User: A tryptophan stands out on the helical face of my target, a DUF4286 family protein from Muribaculaceae. What makes a nanobody suit that surface?

Target: MILVNTTFLVESGLEGEWTVWAHTVYIPTAVSAGYRHPLLMRVFSQEDNGGTTYALQIQCDGMPEASDWLDKLQPVLLDEINRRWGQHVLHFTTMMEEVERV

Starting nanobody: QVQLVESGGGSVQAGGSLRLSCAASGVIDLIKVMGWFRQAPGKQREFVAAIRVSDGSTYYADSVKGRFTITRDNAKNTMYLQMDSLKPEDTAVYYCNAVVVDDDDDWYAYWGQGTQVTVSS

Co-folded model of the target and the binder:
Amino acid sequence: MILVNTTFLVESGLEGEWTVWAHTVYIPTAVSAGYRHPLLMRVFSQEDNGGTTYALQIQCDGMPEASDWLDKLQPVLLDEINRRWGQHVLHFTTMMEEVERV
Amino acid sequence: QVQLVESGGGSVQAGGSLRLSCAASGVIDLIKVMGWFRQAPGKQREFVAAIRVSDGSTYYADSVKGRFTITRDNAKNTMYLQMDSLKPEDTAVYYCNAVVVDDDDDWYAYWGQGTQVTVSS
């Protein structure tokens, strides 16, 4: 199992609009393409960086599925974000492999 | 276990209007988001508009913002897409979409059959 985690750094005041986008565009696009277990989490931080950090995750059966997301669908979604909010919403993606299910 | 039936597609001249409908049935209480996607020949299916069921918040693709309006009639479990100021670039098959979350927190997507919209110059 590969977990694809995208971290979004959302500037203060944009949280409402961004979460609507995540819920109405990002997650439905992923689910409609067959990706599983979307999870949207707020990340708590001790530093006040003038915004809110979110983790948006999907589960993939393996690297081919994860690579398809990163190469074919996610770029379209992130291009929308970049056009709409520019540097006011930053994002980066980490892929993680499950070592052992405990 | 959600069924979606689209209607309202057709042909119009540029500058015209159409209204699409999507009637939902089945386990409709679990629907979180309803929306519209479209696919032109030779292109990928693209997002058009969506509405979040819990609070009615809407989101629109930049290409349709200000021209299209999505609404939902909760009593009829029907979503509508009012399409005004239509352009030839809006020509596509339009698909109704619904995303549900079941009691086990599993996510599912359902699609309608599609309805053709053709906008001529």
């Amino acid at each position: 199992m590969i977990l694809v985690n995208t971290t979004f750094l959302v500037e203060s005041g944009l949280e409402g609009e961004w979460t609507v986008w995540a819920h109405t565009v990002y997650i439905p696009t992923a689910v409609s393409a067959g990706y599983r277990h979307p999870l949207l989490m707020r990340v708590f931080s001790q530093e006040d960086n003038g915004g809110t950090t979110y983790a948006l995750q999907i589960q993939c059966d393996g690297m081919p599925e994860a690579s398809d997301w990163l190469d074919k669908l996610q770029p379209v979604l992130l291009d929308e974000i970049n056009r709409r909010w520019g540097q006011h919403v930053l994002h980066f993606t980490t892929m993680m492999e499950e070592v052992e299910r405990v | 276990q959600v069924q979606l039936v689209e209607s309202g597609g057709g042909s119009v001249q540029a500058g015209g209007s159409l209204r699409l409908s999507c009637a939902a049935s089945g386990v409709i209480d679990l629907i979180k988001v309803m929306g519209w996607f479209r696919q032109a020949p030779g292109k990928q299916r693209e997002f058009v508009a969506a509405i979040r069921v819990s609070d009615g918040s809407t989101y629109y693709a930049d290409s349709v913002k200000g021209r299209f309006t999505i609404t939902r009639d909760n009593a009829k479990n029907t979503m509508y897409l009012q399409m005004d100021s239509l352009k030839p670039e809006d020509t596509a098959v339009y698909y109704c979409n619904a995303v549900v979350v079941d009691d086990d927190d599993d996510w599912y997507a359902y699609w309608g059959q599609g309805t053709q919209v053709t906008v001529s110059s």

Model: We can compare each variant with the running best, numbering sequentially rather than by an antibody scheme. Every structure and effect on binding here is computed, not measured.

User: The nanobody's CDR2 Tyr59 lies against target Trp21, Val25 and Arg84, hydrogen-bonding to Glu80 and Arg84. Its CDR3 Tyr108 grazes target Val31. What about Tyr59Leu+Tyr108Trp?

Model: The pair underperforms badly in silico, with no reliable pose. Leucine lacks the ring and hydroxyl, a plausible but unisolated cause.

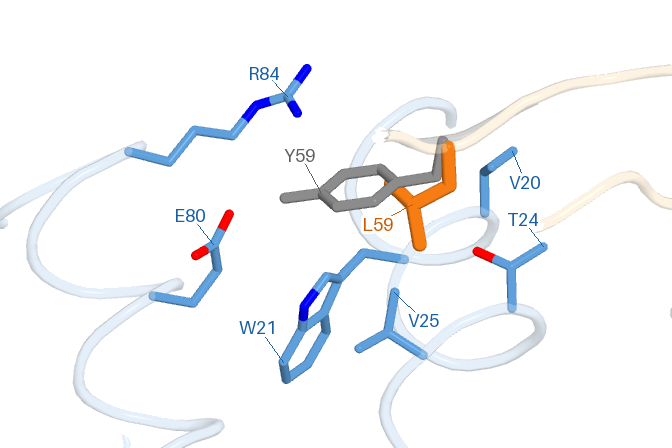
Tyr59Leu on the earlier pose near target Trp21, Glu80 and Arg84, with old side chain gray, new orange and target blue. The close-ups each come from a single predicted structure, whose polar contacts are dashed; the text follows the consensus of the predictions, so the two can differ.

User: In CDR2, Arg52 rests on target His23, while Asp55 has no lasting contact. Arg52Lys+Asp55Gly?

Model: Computed binding drops sharply, and the placement becomes uncertain. Keeping a positive charge is apparently not enough, though either substitution could be responsible.

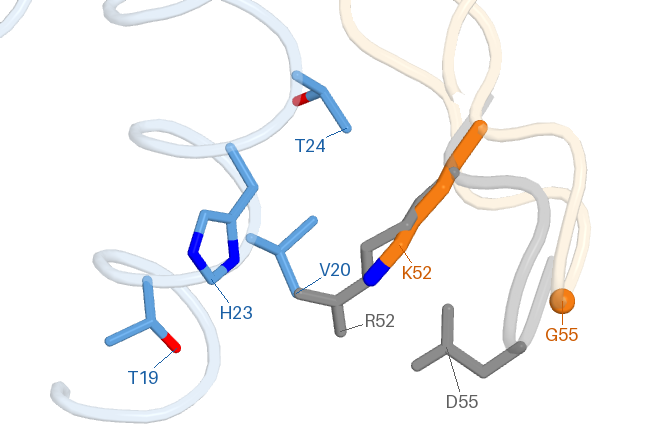
Arg52Lys+Asp55Gly near target Val20 and His23.

User: Ala50, also in CDR2, sits against target Thr24. Ala50Lys?

Model: It is predicted to be very harmful. No dependable pose emerges, probably because a long, charged side chain cannot fit against the helix.

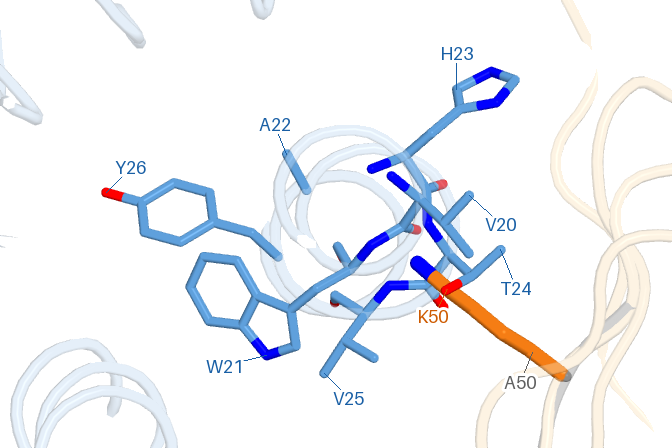
Ala50Lys on the earlier pose, beside target Thr24 and Val25.

User: In CDR3, Val99 contacts target Pro28, and Asp106 brushes target His37. Val99Thr+Asp106Asn?

Model: This variant is predicted to bind far more tightly and becomes the running best. Thr99 meets target Val31, Asn106 still only brushes His37, and the nanobody's Asp105 backbone gains a hydrogen bond to His37. The loop may settle better, but neither substitution can claim sole credit.

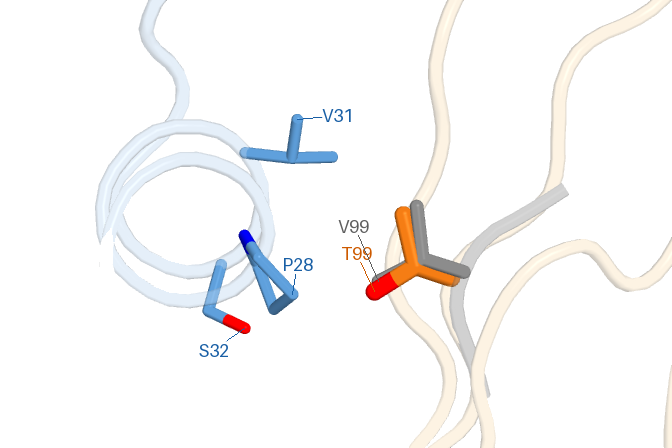
Val99Thr among target Pro28, Val31 and Ser32.

User: Arg52 now also hydrogen-bonds to target His23, and Thr99 touches target Val31. Arg52Lys+Thr99Val?

Model: Computed binding falls steeply. Lys52 keeps the His23 contact without the hydrogen bond, and Val99 returns to target Pro28. Losing that bond may contribute.

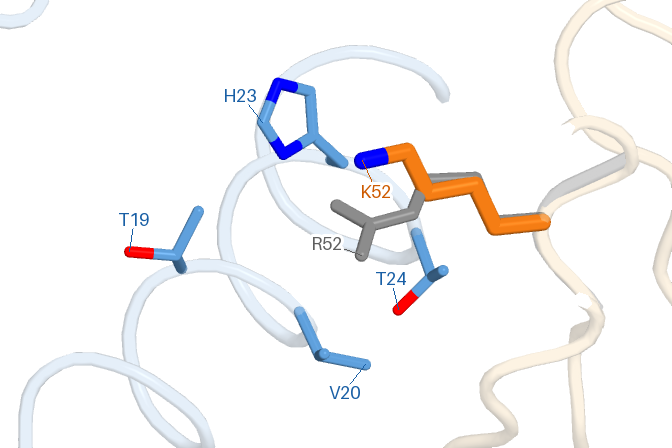
Arg52Lys beside target His23.

User: CDR2's Ile51 skims target Thr24, next to Arg52 on target His23. Ile51Thr+Arg52Pro?

Model: They are predicted to weaken binding greatly, leaving no credible pose. Proline could distort the backbone, and threonine could loosen the loop's support.

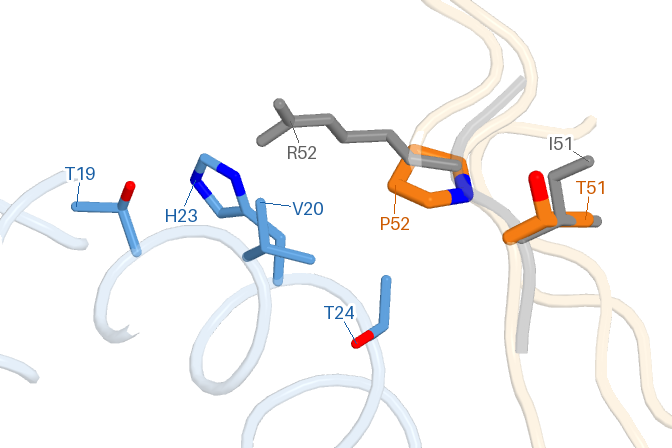
Ile51Thr+Arg52Pro on the earlier pose, near target His23 and Thr24.

User: CDR2's Ser57 leans on target Val20. Ser57Pro?

Model: It underperforms in silico. Pro57 still meets Val20, but nanobody Asp62 switches its salt bridge from target Arg84 to Arg83. The hydrogen bonds from Tyr59 to target Arg84 and from Asp105 to target His37 disappear, suggesting that the stiffer loop shifts the binder.

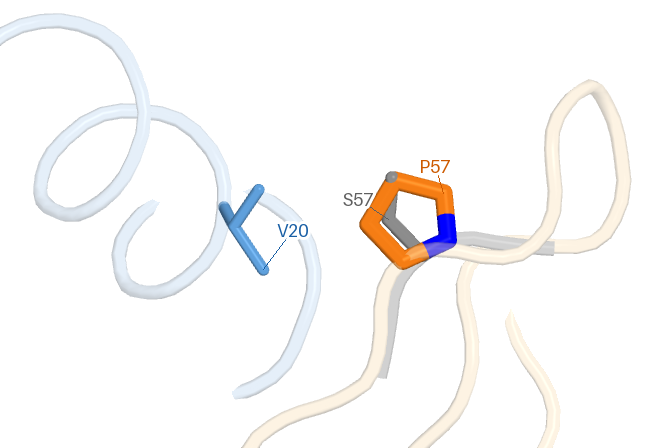
Ser57Pro beside target Val20.

User: CDR2's Thr58 hardly reaches target Val20, and Thr99 rests on target Val31. Thr58Asp+Thr99Asn?

Model: The variant is predicted to bind much more weakly. Asp58 stays peripheral, Asn99 touches target Pro28 and Val31, and Asp105 loses its backbone bond to target His37. More polar side chains may suit these nonpolar neighbors poorly.

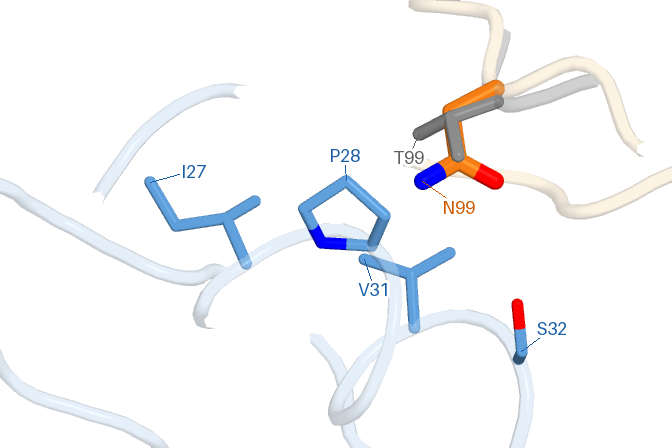
Thr99Asn near target Pro28 and Val31.

User: CDR1's Val33 covers target Thr24 and Pro28. Val33Asn?

Model: Computed binding goes down a long way. Asn33 keeps Thr24 and hydrogen-bonds to the target's His23 backbone, but leaves Pro28. Thr99 also loses target Val31, and Asp105 its bond to target His37. The new hydrogen bond seems a poor trade for valine's nonpolar fit.

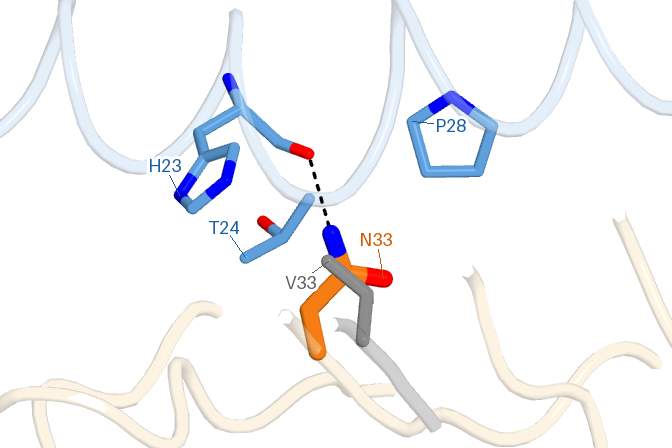
Val33Asn among target His23, Thr24 and Pro28.

User: Ala50 still presses on target Thr24. Ala50Gly?

Model: That is predicted to strengthen binding and joins the running best. Gly50 scarcely touches Thr24, and Val33 leaves target Pro28. However, Tyr59 reaches target Glu17, framework Lys65 forms a salt bridge with Glu17, and Asp105 adds a hydrogen bond to target His37. Removing the methyl probably lets the nanobody seat better, consistent with the lysine result.

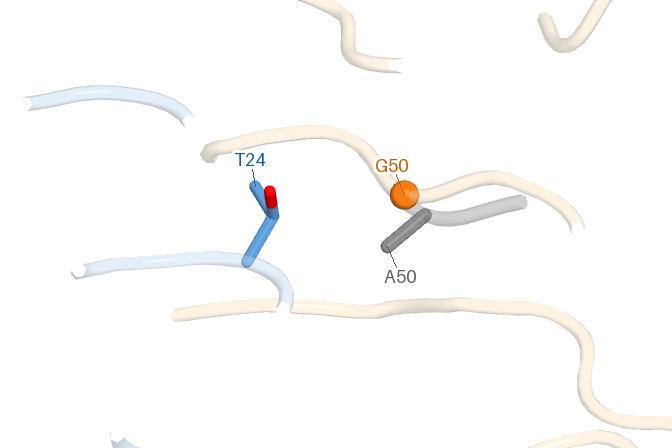
Ala50Gly opposite target Thr24.

User: Gly50 lies just off target Thr24, and Tyr59 now spans target Glu17, Trp21, Val25, Glu80, Arg84 and Trp85. Gly50Gln+Tyr59His?

Model: The pair is predicted to be very harmful, and its pose is unresolved. Glutamine probably crowds the helix, while histidine may fall short of tyrosine's partners.

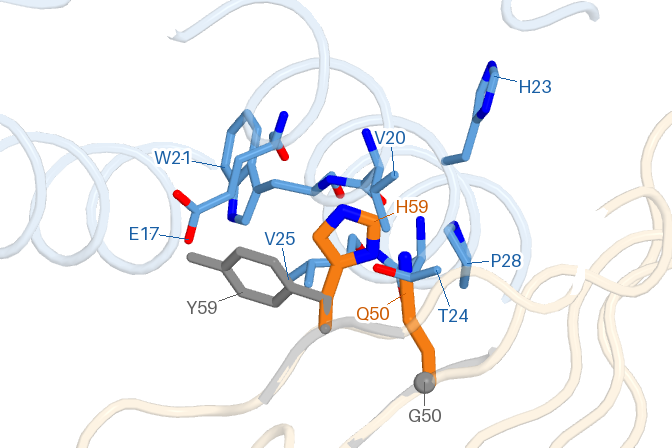
Gly50Gln+Tyr59His on the earlier pose, near target Trp21, Thr24 and Val25.

User: In CDR3, Trp107 covers target Ile27, Val31 and Pro38, while Ala109 meets target Val31 and Ser32. Trp107His+Ala109Ile?

Model: This underperforms heavily in silico. His107 loses Ile27, and Ile109 adds target Pro28. Tyr59 and Lys65 part from target Glu17, and Thr99 from Val31. The smaller ring may cover this nonpolar patch poorly, or isoleucine may push the binder away.

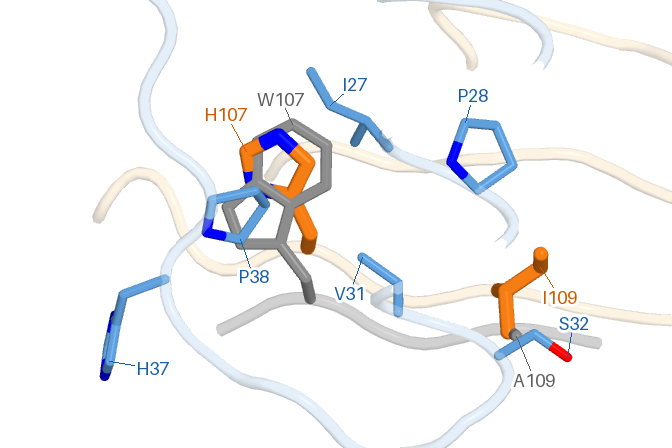
Trp107His+Ala109Ile near target Ile27, Val31, Ser32 and Pro38.

User: Arg52 bonds to target His23, and Tyr59 occupies the patch around target Trp21. Arg52Leu+Tyr59Trp?

Model: Computed binding plunges, with no trustworthy pose. Leucine's side chain cannot hydrogen-bond to His23, but this pair alone cannot assign blame.

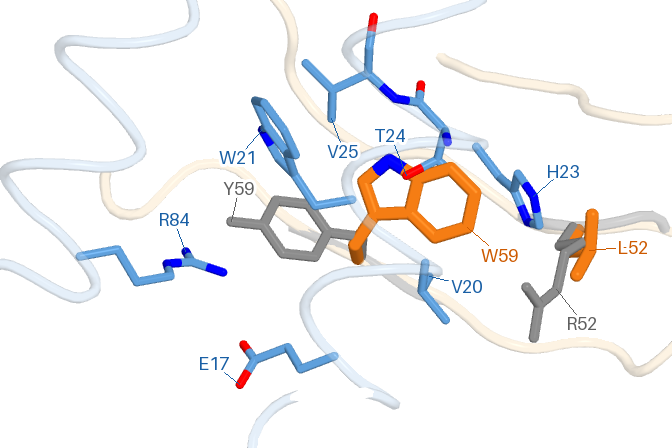
Arg52Leu+Tyr59Trp on the earlier pose, near target Trp21, His23 and Arg84.

User: With Thr58 grazing target Val20 and Tyr59 on the same patch, what about Thr58Tyr+Tyr59Trp?

Model: It is predicted to be harmless but no better, so the running best stays. Tyr58 remains peripheral. Trp59 keeps the packing and the hydrogen bond to target Glu80, losing the one to Arg84, while Asp62 switches to target Arg83. Tryptophan can evidently fit, casting suspicion on Leu52 in the previous variant.

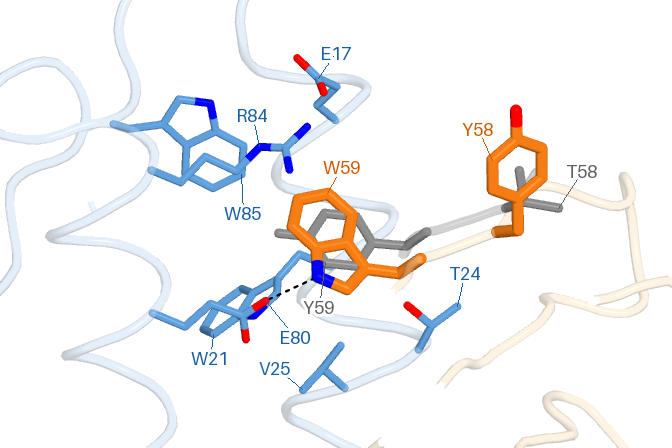
Thr58Tyr+Tyr59Trp near target Trp21, Glu80, Arg84 and Trp85.

User: Tyr59 bonds to target Glu80 and Arg84, whereas Tyr108 only skims target Val31. Tyr59Ser+Tyr108Ile?

Model: Predicted binding is far weaker. Ser59 merely brushes target Val20, Trp21 and Arg84, and Ile108 stays marginal. Asp62's salt bridge to Arg84 and an Asp105 bond to target His37 vanish. Serine is probably too short to fill the site.

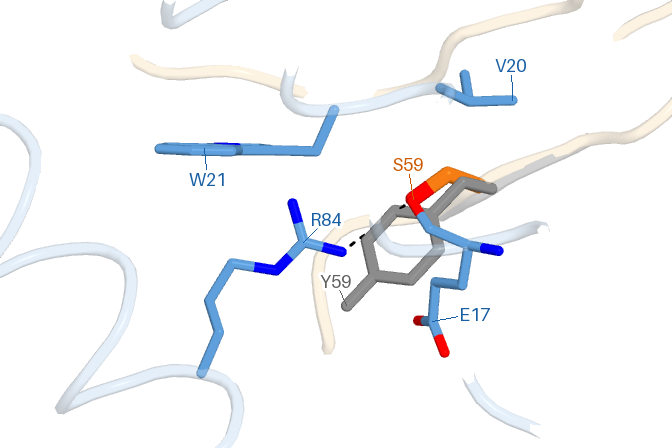
Tyr59Ser near target Trp21 and Arg84, with the old binder laid onto the new pose.

User: Tyr59 stays against target Trp21, and Ala109 against target Val31 and Ser32. Tyr59Phe+Ala109Leu?

Model: Together they underperform severely in silico and cannot be placed reliably. Phenylalanine lacks a hydrogen-bonding group, and leucine may crowd the helix. Either could explain it.

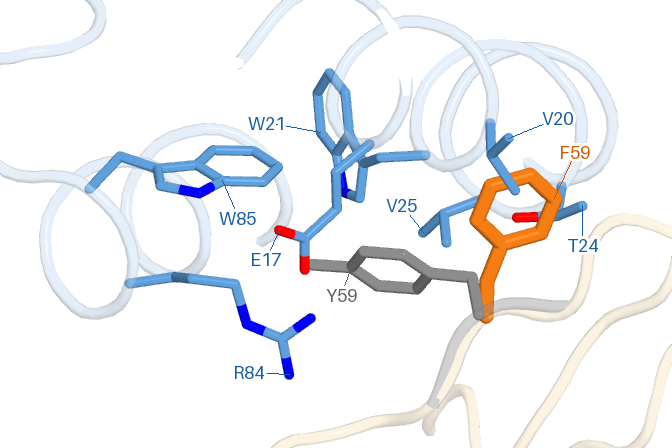
Tyr59Phe on the earlier pose, near target Trp21, Arg84 and Trp85.

User: The nanobody's CDR1 Lys32 has no stable contact, and Arg52 both touches and bonds to target His23. Lys32Asp+Arg52Thr?

Model: This pair is predicted to be helpful and becomes the running best. Asp32 contacts and hydrogen-bonds to His23, while Thr52 rests against it. Aspartate seems to take over arginine's bonding role, which could explain why other replacements at 52 fared poorly. Neither substitution is assessed alone.

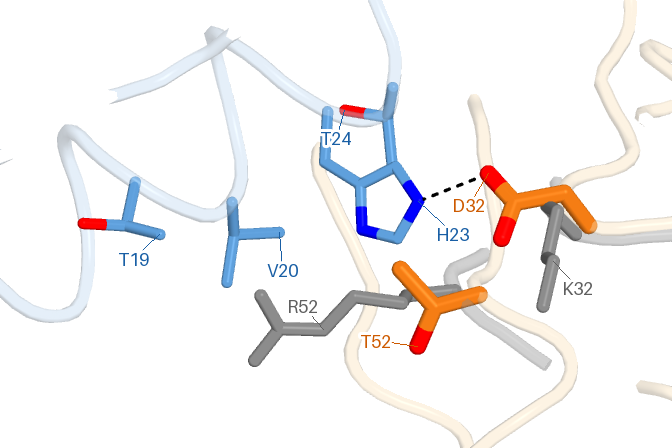
Lys32Asp+Arg52Thr around target His23.

User: Asp55 still lacks a steady partner, and Thr99 touches target Val31. Asp55Gly+Thr99Val?

Model: Computed binding is essentially unchanged, and the running best stands. Gly55 makes no lasting contact, and Val99 meets target Pro28 and Val31. Their tolerance here points to Arg52Lys in the earlier losses and cautions against crediting Thr99 for the earlier gain, although the background differs.

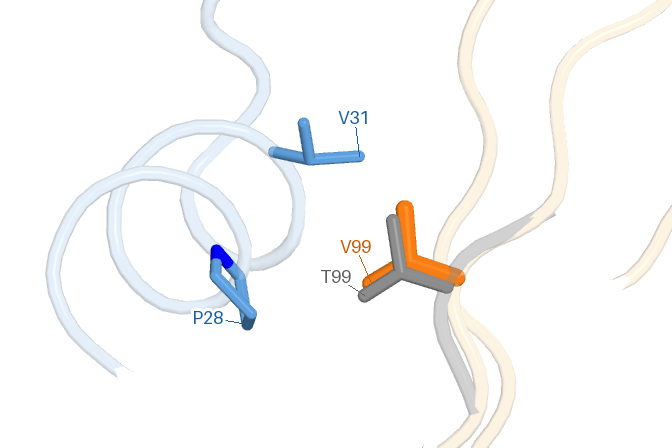
Thr99Val beside target Pro28 and Val31.

User: Which design is best overall?

Model: The one carrying Lys32Asp+Ala50Gly+Arg52Thr+Val99Thr+Asp106Asn. It has a confidently modelled interface and is predicted to bind far more tightly than the start.

Final nanobody: QVQLVESGGGSVQAGGSLRLSCAASGVIDLIDVMGWFRQAPGKQREFVAGITVSDGSTYYADSVKGRFTITRDNAKNTMYLQMDSLKPEDTAVYYCNATVVDDDDNWYAYWGQGTQVTVSS

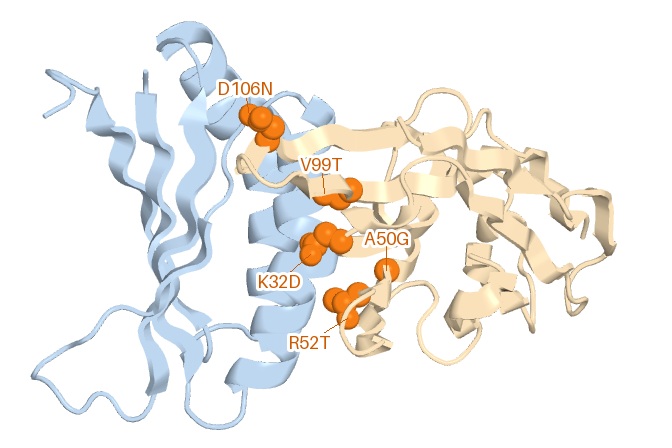
The whole final complex, target pale blue and binder pale orange, with side chains that differ from the start as orange spheres.

User: What does this target want from a binder?

Model: The predictions favor a large aromatic side chain that can hydrogen-bond at nanobody position 59, tyrosine or possibly tryptophan, beside target Trp21, Val25, Glu80 and Arg84. Framework Asp62 and Lys65 flank it, pairing with target Arg84 and Glu17.

Along the helix, they favor glycine at binder position 50 opposite target Thr24, nonpolar valine at 33, and a hydrogen-bond partner for target His23, preferably Asp32 accompanied by Thr52.

In CDR3, the favored design lays Trp107 over target Ile27, Val31 and Pro38, with small Ala109 nearby, threonine or valine at 99, and Asp105 bonding to target His37, alongside Asn106.

The predictions argue against long side chains at binder position 50, asparagine at 33 and proline at 57. Less certainly, since the evidence comes from paired substitutions, they disfavor lysine, leucine or proline at 52, smaller residues at 59 or 107, and added bulk at 109.